Changing a nanobody one residue at a time against a bacterial immunity protein

The surface this nanobody covers is a patch of beta strands bordered by loops, where aromatic rings, leucines and prolines lie among several acidic side chains. It belongs to Immunity protein 51 of a polymorphic toxin system from Micromonosporaceae.

The target sequence is: MDHDLHTSRFSLQHRWGGGEDAFSIDQLTDLLDELDADDPEHPDVWISDNEVGYSVLAFAGSRGLVVLEDHEEVRGPRHMTGYSMAMMRNLFEMVMQGRVSEVESLPWLPGYGS

The starting nanobody is: EVQLVESGGGVVQPGGSLRLSCAASGFTLSMSIMYWYRQAAGIERELIARILNEDYIFYVDSVKGRFTISRDNSENTMYLQMNSLRAEDTGLYYCAKRPFRIGKEPELIWGQGTLVTVSS

Predicted complex (target, then binder):
């Protein structure tokens, strides 16, 4: 097995496929703009902190839904609603800056919303 | 091990009803993004419904108002109630689970499918 460690700590996943290393806030605006299209089969984009092992997802639609998923699935998903595009960008930037404690301290509720 | 088992398919007349079940094991269904897809002969699988929670359910236009997705958390089971069935609803019906996001886009986890035939 190849033990290549080129995966960066932070990565972005595009709505219609393809991941990339996250290295610049400029990437976040383009990523989140993908949510403007109407495509219910591909509802979200996300950023991952691959060192800590969690992702934050941003969903298309008017609910402003963001979700935190731990990679090991030990804890269930947690969500917030009412996020504007600017707030989603700020949240993704917080993740990309390694601000783990600040992300964890946000008022997450259990599940994928309700 | 994550597994999904569909059941409840069968032969039904146009205008009839069926209820499909998707029994899940190895994960908590109510804390997962879940889907129903269908596949008619010679056509790609198509999304027909998705549930994040009971207040956030999507249906494609062709089934909206006729199909209802629901869950029974005590049985770890998702349902698809299909009413006013039409010939074009004939196909193999799959439930699917979306895994948590790890790096690249993960593939959905699928059941084996249950066959629905709507014919007179």
């Amino acid at each position: 097995m190849d033990h290549d460690l080129h995966t960066s700590r932070f990565s972005l996943q595009h709505r219609w496929g393809g991941g990339e290393d996250a290295f610049s806030i400029d990437q976040l605006t383009d990523l989140l703009d993908e949510l403007d299209a109407d495509d219910p089969e591909h509802p979200d984009v996300w950023i991952s902190d691959n060192e800590v092992g969690y992702s934050v997802l941003a969903f298309a639609g008017s609910r402003g839904l963001v979700v935190l998923e731990d990679h090991e699935e030990v804890r269930g998903p947690r969500h917030m609603t009412g996020y504007s595009m600017a707030m989603m960008r700020n949240l993704f930037e917080m993740v990309m800056q390694g601000r783990v404690s600040e992300v964890e301290s946000l008022p997450w509720l259990p599940g994928y919303g309700s | 091990e994550v597994q999904l088992v569909e059941s409840g398919g069968g032969v039904v007349q146009p205008g009839g009803s069926l209820r499909l079940s998707c029994a899940a094991s190895g994960f908590t269904l109510s804390m997962s993004i879940m889907y129903w897809y269908r596949q008619a002969a010679g056509i790609e699988r198509e999304l027909i419904a998705r549930i994040l929670n009971e207040d956030y359910i999507f249906y494609v236009d062709s089934v909206k108002g006729r199909f209802t997705i629901s869950r029974d958390n005590s049985e770890n089971t998702m349902y698809l109630q299909m009413n006013s069935l039409r010939a074009e609803d004939t196909g193999l019906y799959y439930c699917a689970k979306r895994p948590f996001r790890i790096g690249k886009e993960p593939e959905l986890i699928w059941g084996q499918g249950t066959l629905v035939t709507v014919s007179s």

Every structure and every shift in binding described here is computed, not measured. Residues are numbered sequentially along each chain, without an antibody numbering scheme, and the binder's three recognition loops are called CDR1, CDR2 and CDR3. Each candidate makes one change to the working design, the best sequence so far, and is compared with it.

1. What happens when the binder's Phe100 changes to Lys? This CDR3 residue rests against the target's Glu69, Glu73 and Pro77, and its backbone hydrogen-bonds to Glu73. The change is predicted to impair binding. Lysine lies against the target's His71 and Glu73 but gives up the other contacts, suggesting that a positive charge near these glutamates does not make up for a broad ring.

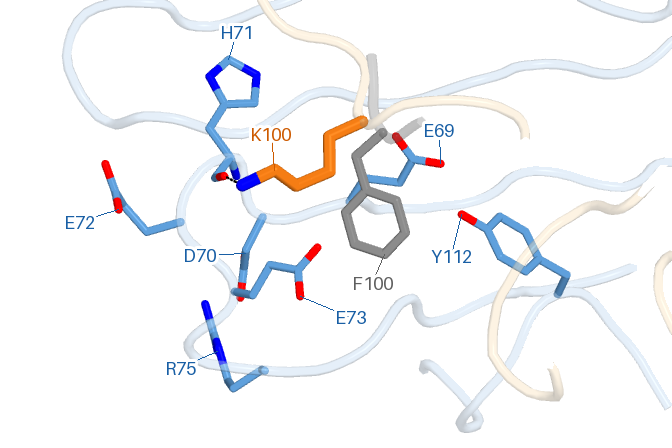
Phe100 to Lys, with the old side chain in gray, the new one in orange and target residues, including Glu69, His71 and Glu73, in blue. Here and below, any dashes link polar atoms that lie close in one sampled model; the discussion ignores those that don't recur across predictions.

2. How does Ser32 to Val fare in CDR1? The serine only grazes the target's Tyr112. This candidate is predicted to bind worse. Valine makes no closer contact, and the binder's Tyr56 loses its hydrogen bond to the backbone of target Ala60, so the branched side chain may act indirectly by shifting the loops.

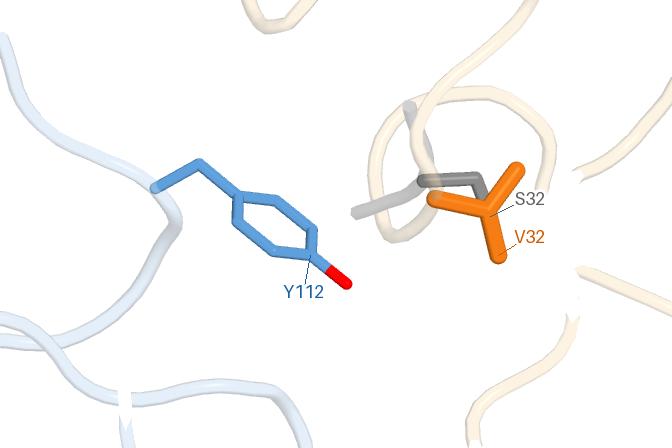
Ser32 to Val beside the target's Tyr112.

3. What does Ile102 to Gly do in CDR3? The isoleucine leans on the target's His71. Predicted affinity increases, and Gly102 enters the working design. Glycine only brushes the target's Ser48, Asn50, Ser55 and His71, but binder Phe58 now meets target Glu41, and binder Phe100 meets target Asp70. Removing isoleucine may let the nanobody settle more comfortably.

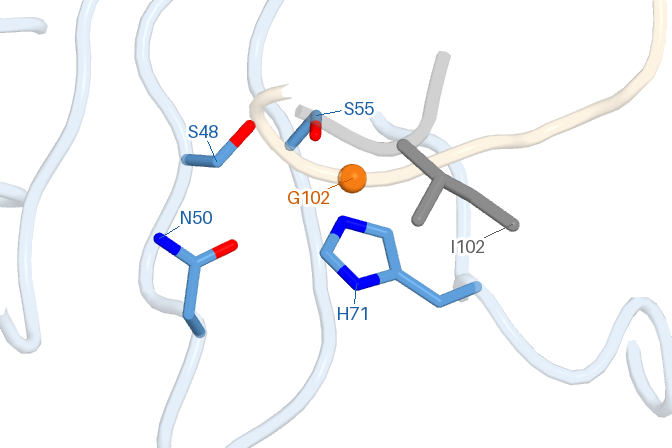
Ile102 to Gly near the target's Ser48, Asn50, Ser55 and His71.

4. What about Gly102 to Tyr? This puts a large ring where glycine skims the target around His71. Predicted binding is about the same, and glycine stays. Tyrosine rests on His71, and contacts appear elsewhere, including binder Arg101 against target Trp46. Size alone evidently does not decide what suits this position.

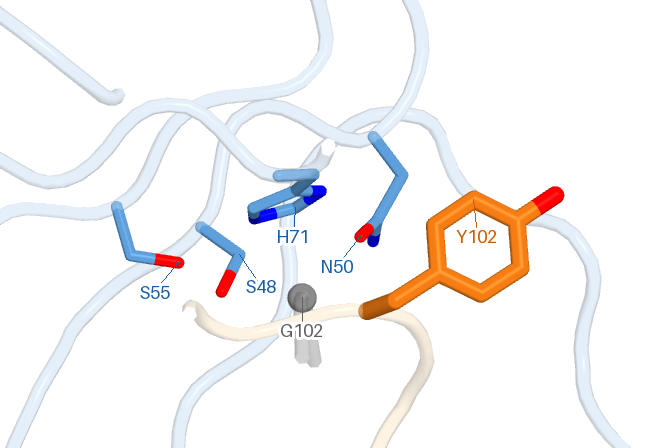
Gly102 to Tyr with the target's Ser48, Asn50, Ser55 and His71.

5. How does Arg50 to Val affect the interface? This CDR2 arginine hydrogen-bonds to the backbone of the target's Pro40 and Glu41 and lies against Pro43. The result is a predicted loss. Valine makes no lasting contact with the target, probably because it is too short to reach that loop.

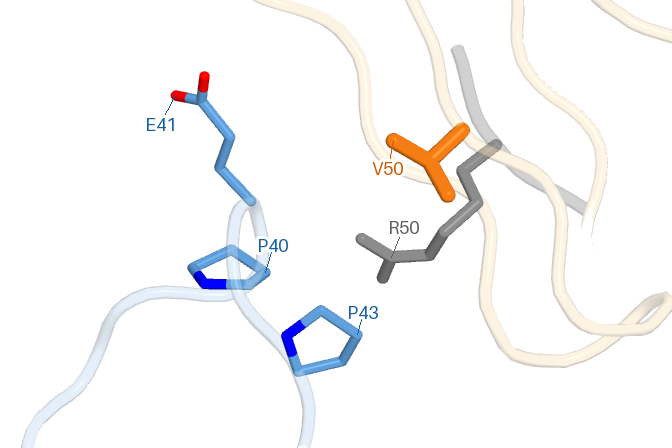
Arg50 to Val opposite the target's Pro40, Glu41 and Pro43.

6. And Arg50 to Ile? The same arginine is replaced, with its hydrogen bonds to the target's Pro40 and Glu41. Predicted affinity holds roughly level, and the working design keeps arginine. Isoleucine, a carbon larger than valine, reaches the target's Glu41, which suggests that packing against this loop can stand in for hydrogen bonding to it.

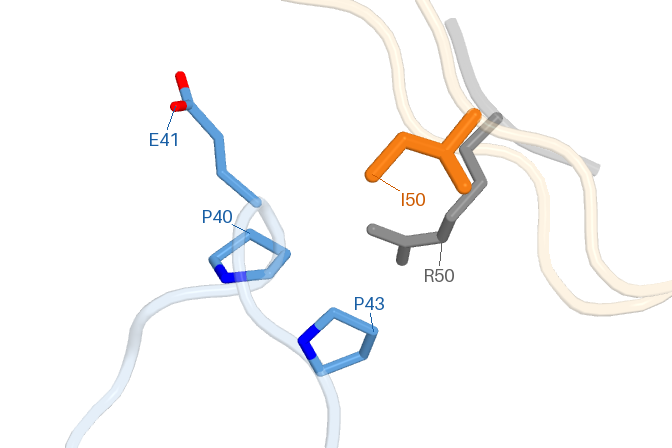
Arg50 to Ile opposite the target's Pro40, Glu41 and Pro43.

7. What follows from Arg101 to Thr in CDR3? In the working design, the arginine has only glancing contact with the target's Trp46, Ser55 and His71. The candidate is predicted to bind about as well and is not carried forward. Threonine sits against the target's Trp46 and Leu57 and hydrogen-bonds to Ser55 and, through its backbone, to Glu69. These closer contacts bring no predicted gain, and the structure offers no clear reason.

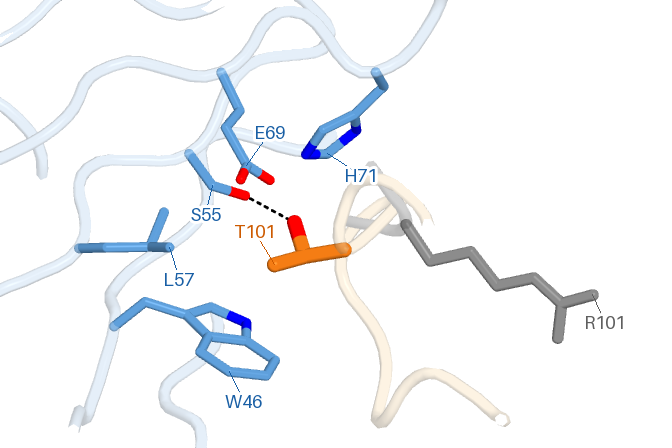
Arg101 to Thr among the target's Trp46, Ser55, Leu57 and Glu69.

8. What is the effect of Glu105 to Asn? This CDR3 glutamate hydrogen-bonds through its backbone to the target's Gln13, and it touches target Gly18 and bonds to that residue's backbone. The change is predicted to improve binding, so Asn105 joins Gly102. Asparagine has no persistent target contact, but the binder's Met31, Ile33 and Phe100 pick up the target's Pro110, Phe59 and Gly76, respectively, while some other contacts lapse. Shedding a negative charge near an acidic target is a plausible explanation.

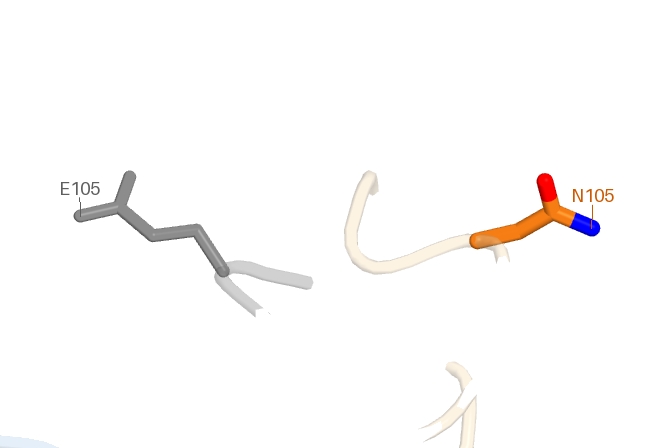
Glu105 to Asn, with the old binder laid onto the new pose and no target residue near enough to draw.

9. What if Arg101 changes to Gly? The arginine now lies against the target's Trp46 and Leu57, with backbone hydrogen bonds to Ser55 and Glu69. There is little predicted difference, and arginine remains. Glycine's backbone bonds to the target's Glu69 and His71. Together with the threonine result, this suggests that the main chain matters more here than the side chain.

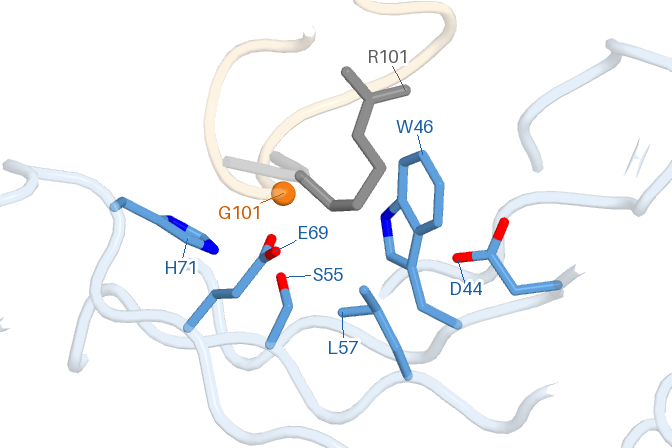
Arg101 to Gly with the target's Trp46, Leu57, Glu69 and His71.

10. How does the design respond to Met31 to Ser? This CDR1 methionine nestles against the target's Pro77, Pro110 and Gly111. Predicted affinity decreases. Serine merely skims the target's Gly76, Pro77 and Tyr112, and binder Ile33 loses touch with target Phe59. A short polar group probably cannot cover the prolines as a long, flexible, nonpolar chain does.

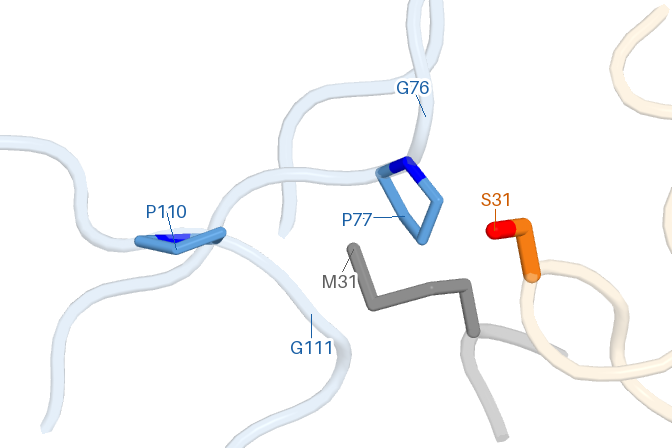
Met31 to Ser near the target's Pro77, Pro110 and Gly111.

11. What comes of Phe58 to Tyr in CDR2? The change adds a hydroxyl to a ring that rests on the target's Pro40. Predicted binding is essentially unchanged, and phenylalanine is retained. Tyrosine rests on the same proline, so the ring they share seems to be what this contact uses.

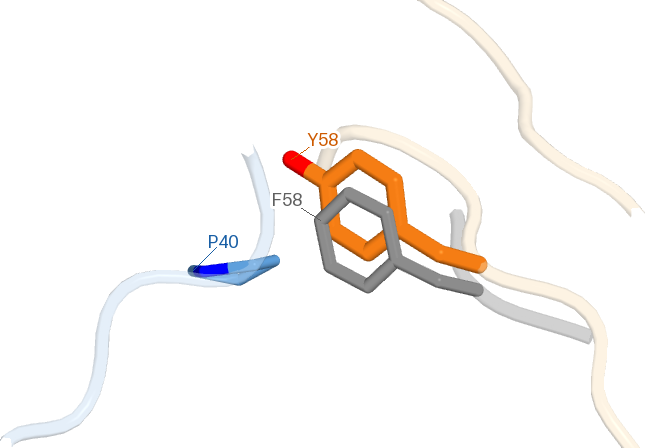
Phe58 to Tyr beside the target's Pro40.

12. How does Gly103 to Glu turn out? This CDR3 glycine makes only faint contact with the target's His71. The answer is a large predicted loss. Glutamate lies against the target's Asn50, and neighboring binder Gly102 loses the backbone hydrogen bond it now makes to His71. Added bulk, a negative charge facing an acidic protein, or both may displace the loop.

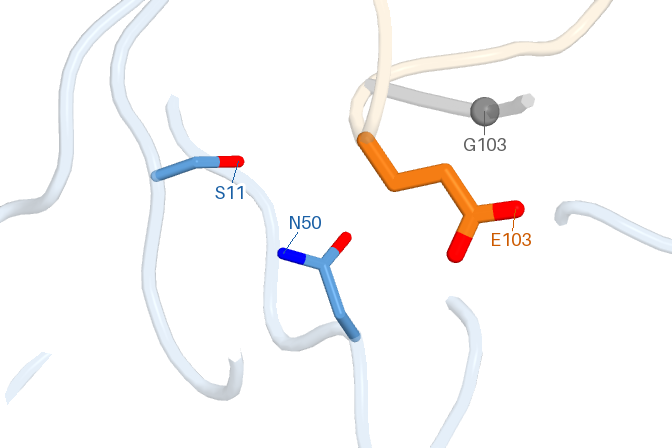
Gly103 to Glu near the target's Ser11 and Asn50, with the old binder laid onto the new pose.

13. What about Gly103 to Ala? This adds a methyl group to the same glycine at the fringe of target His71. The candidate is predicted to bind better, and Ala103 is carried forward. Alanine itself still hardly reaches His71. Elsewhere, binder Arg50 and Phe58 gain contact with target Glu41 and binder Tyr56 with target Phe59, while binder Ile33 leaves Phe59 and binder Arg98 loses a salt bridge to target Asp44. Alanine may steady the loop by restricting its backbone, though the contacts do not establish this.

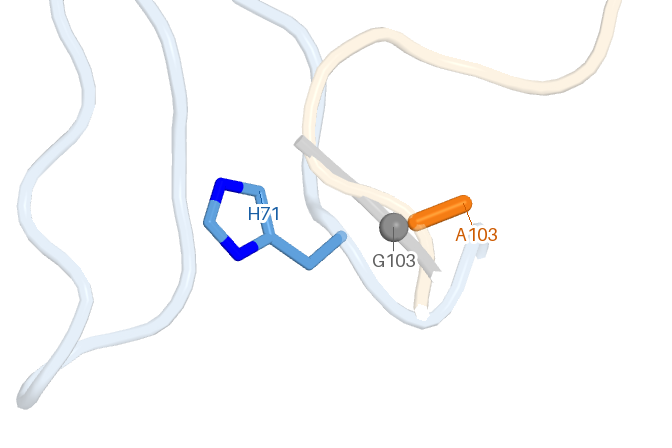
Gly103 to Ala beside the target's His71.

14. With alanine next door, what does Gly102 to Leu do? The glycine's backbone hydrogen-bonds to the target's His71. Predicted affinity decreases sharply. Leucine presses against His71 without that bond, and binder Arg98 loses its hydrogen bond to target Tyr112. Since tyrosine is tolerated in candidate 4, the cause may be side-chain shape or the altered loop around it, more than bulk as such.

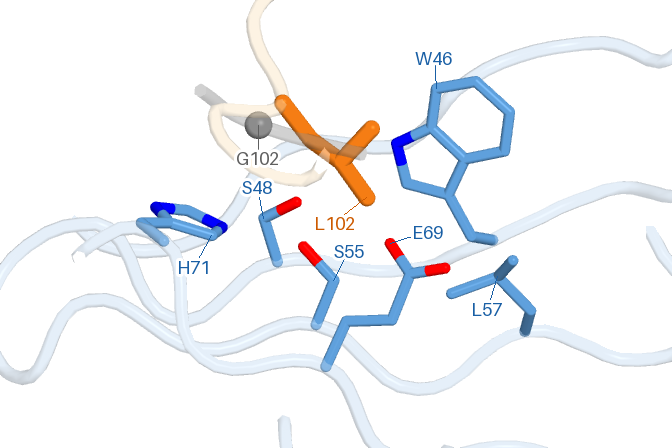
Gly102 to Leu among the target's Trp46, Ser48, Ser55 and His71.

15. How does Phe100 to Arg compare? The ring now spans the target's Glu69, Glu73, Gly76 and Pro77, with a backbone hydrogen bond to Glu73. The change is predicted to impair binding. Arginine lies along the target's Glu69, His71 and Glu73 and hydrogen-bonds to the backbone of Asp70 and Arg75. Like lysine, it leaves Pro77 behind, which suggests that the ring's packing is worth more than new polar contacts.

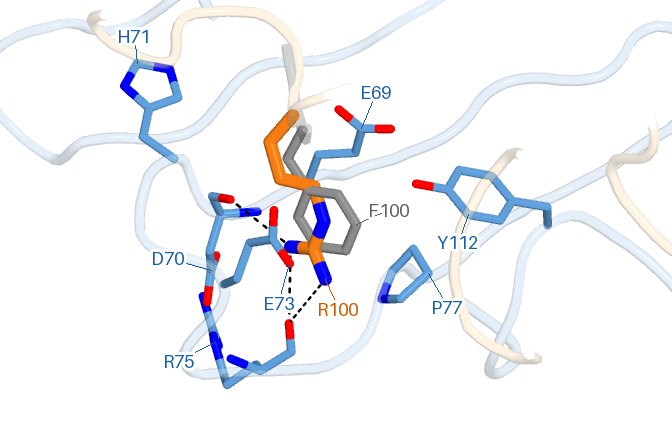
Phe100 to Arg with the target's Glu69, Asp70, Glu73, Arg75 and Pro77.

16. What happens with Gly102 to Arg? A long, charged side chain replaces the glycine whose backbone bonds to target His71. This candidate is predicted to bind worse. Arginine forms hydrogen bonds with the target's Trp46 and His71, but binder Arg98 trades its salt bridge with target Glu69 for one with Asp44, and binder Arg50 and Tyr56 lose some contacts. Those rearrangements may outweigh the local additions.

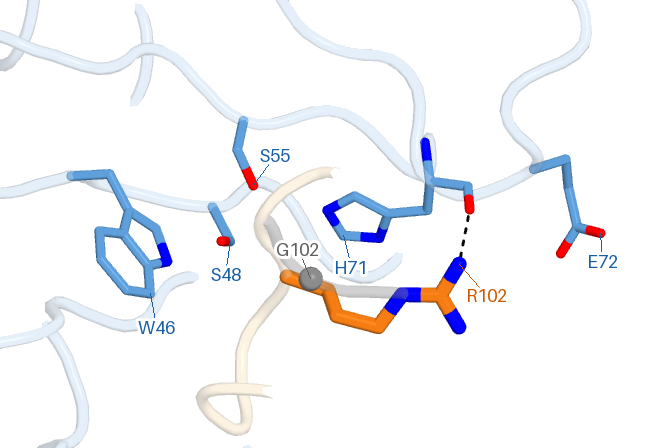
Gly102 to Arg near the target's Trp46, Ser55 and His71.

17. What does reversing a charge with Arg98 to Glu do? This CDR3 arginine forms a salt bridge with the target's Glu69 and a hydrogen bond with Tyr112. The outcome is a predicted loss. Glutamate finds no stable partner on the target and is probably repelled by the acidic groups that attract arginine.

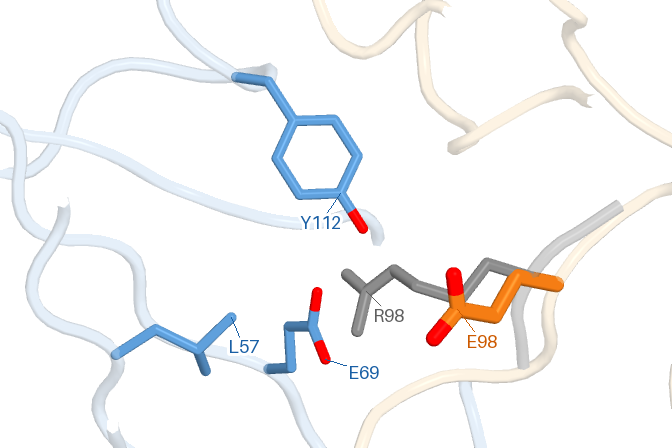
Arg98 to Glu with the target's Leu57, Glu69 and Tyr112.

The best design overall is candidate 13, which combines Ile102 to Gly, Gly103 to Ala and Glu105 to Asn. It is predicted to bind far better than the starting nanobody, and its interface is modelled with confidence.

Its sequence is: EVQLVESGGGVVQPGGSLRLSCAASGFTLSMSIMYWYRQAAGIERELIARILNEDYIFYVDSVKGRFTISRDNSENTMYLQMNSLRAEDTGLYYCAKRPFRGAKNPELIWGQGTLVTVSS

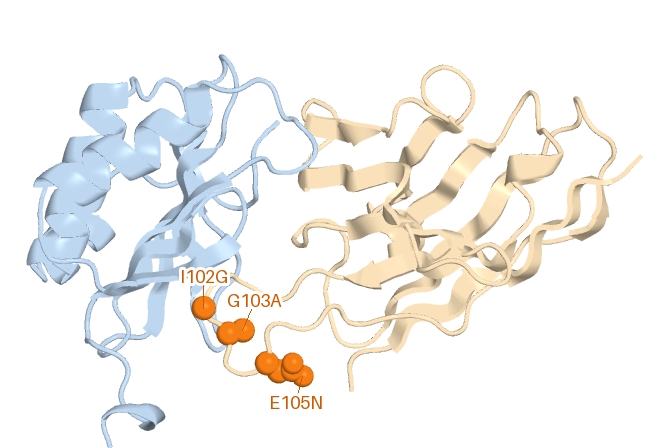
The whole final complex, with the target in pale blue, the binder in pale orange and the side chains that differ from the start as orange spheres.

The predictions favor a binder that covers this target's exposed prolines and answers its acidity in the right places. That means a long nonpolar side chain at binder position 31, against the target's Pro77 and Pro110, an aromatic ring at 100, and arginine at 98 to pair with target Glu69. Binder position 50 appears to need enough reach to meet the target loop around Glu41, which arginine and isoleucine both supply, while either phenylalanine or tyrosine serves at 58. The binder's Leu52 and Tyr56 also cover target Phe59, and its Lys97 pairs with target Glu73, although no candidate tests them.

Further along CDR3, the predictions favor glycine at 102, alanine at 103 and neutral asparagine at 105, apparently more for how the binder sits than for contacts made by those side chains. Position 101 tolerates threonine or glycine, and tyrosine matches glycine at 102 in an earlier version of the loop. The predictions argue against glutamate at 98, 103 or 105, lysine or arginine at 100, isoleucine, leucine or arginine at 102, serine at 31, and valine at 32 or 50.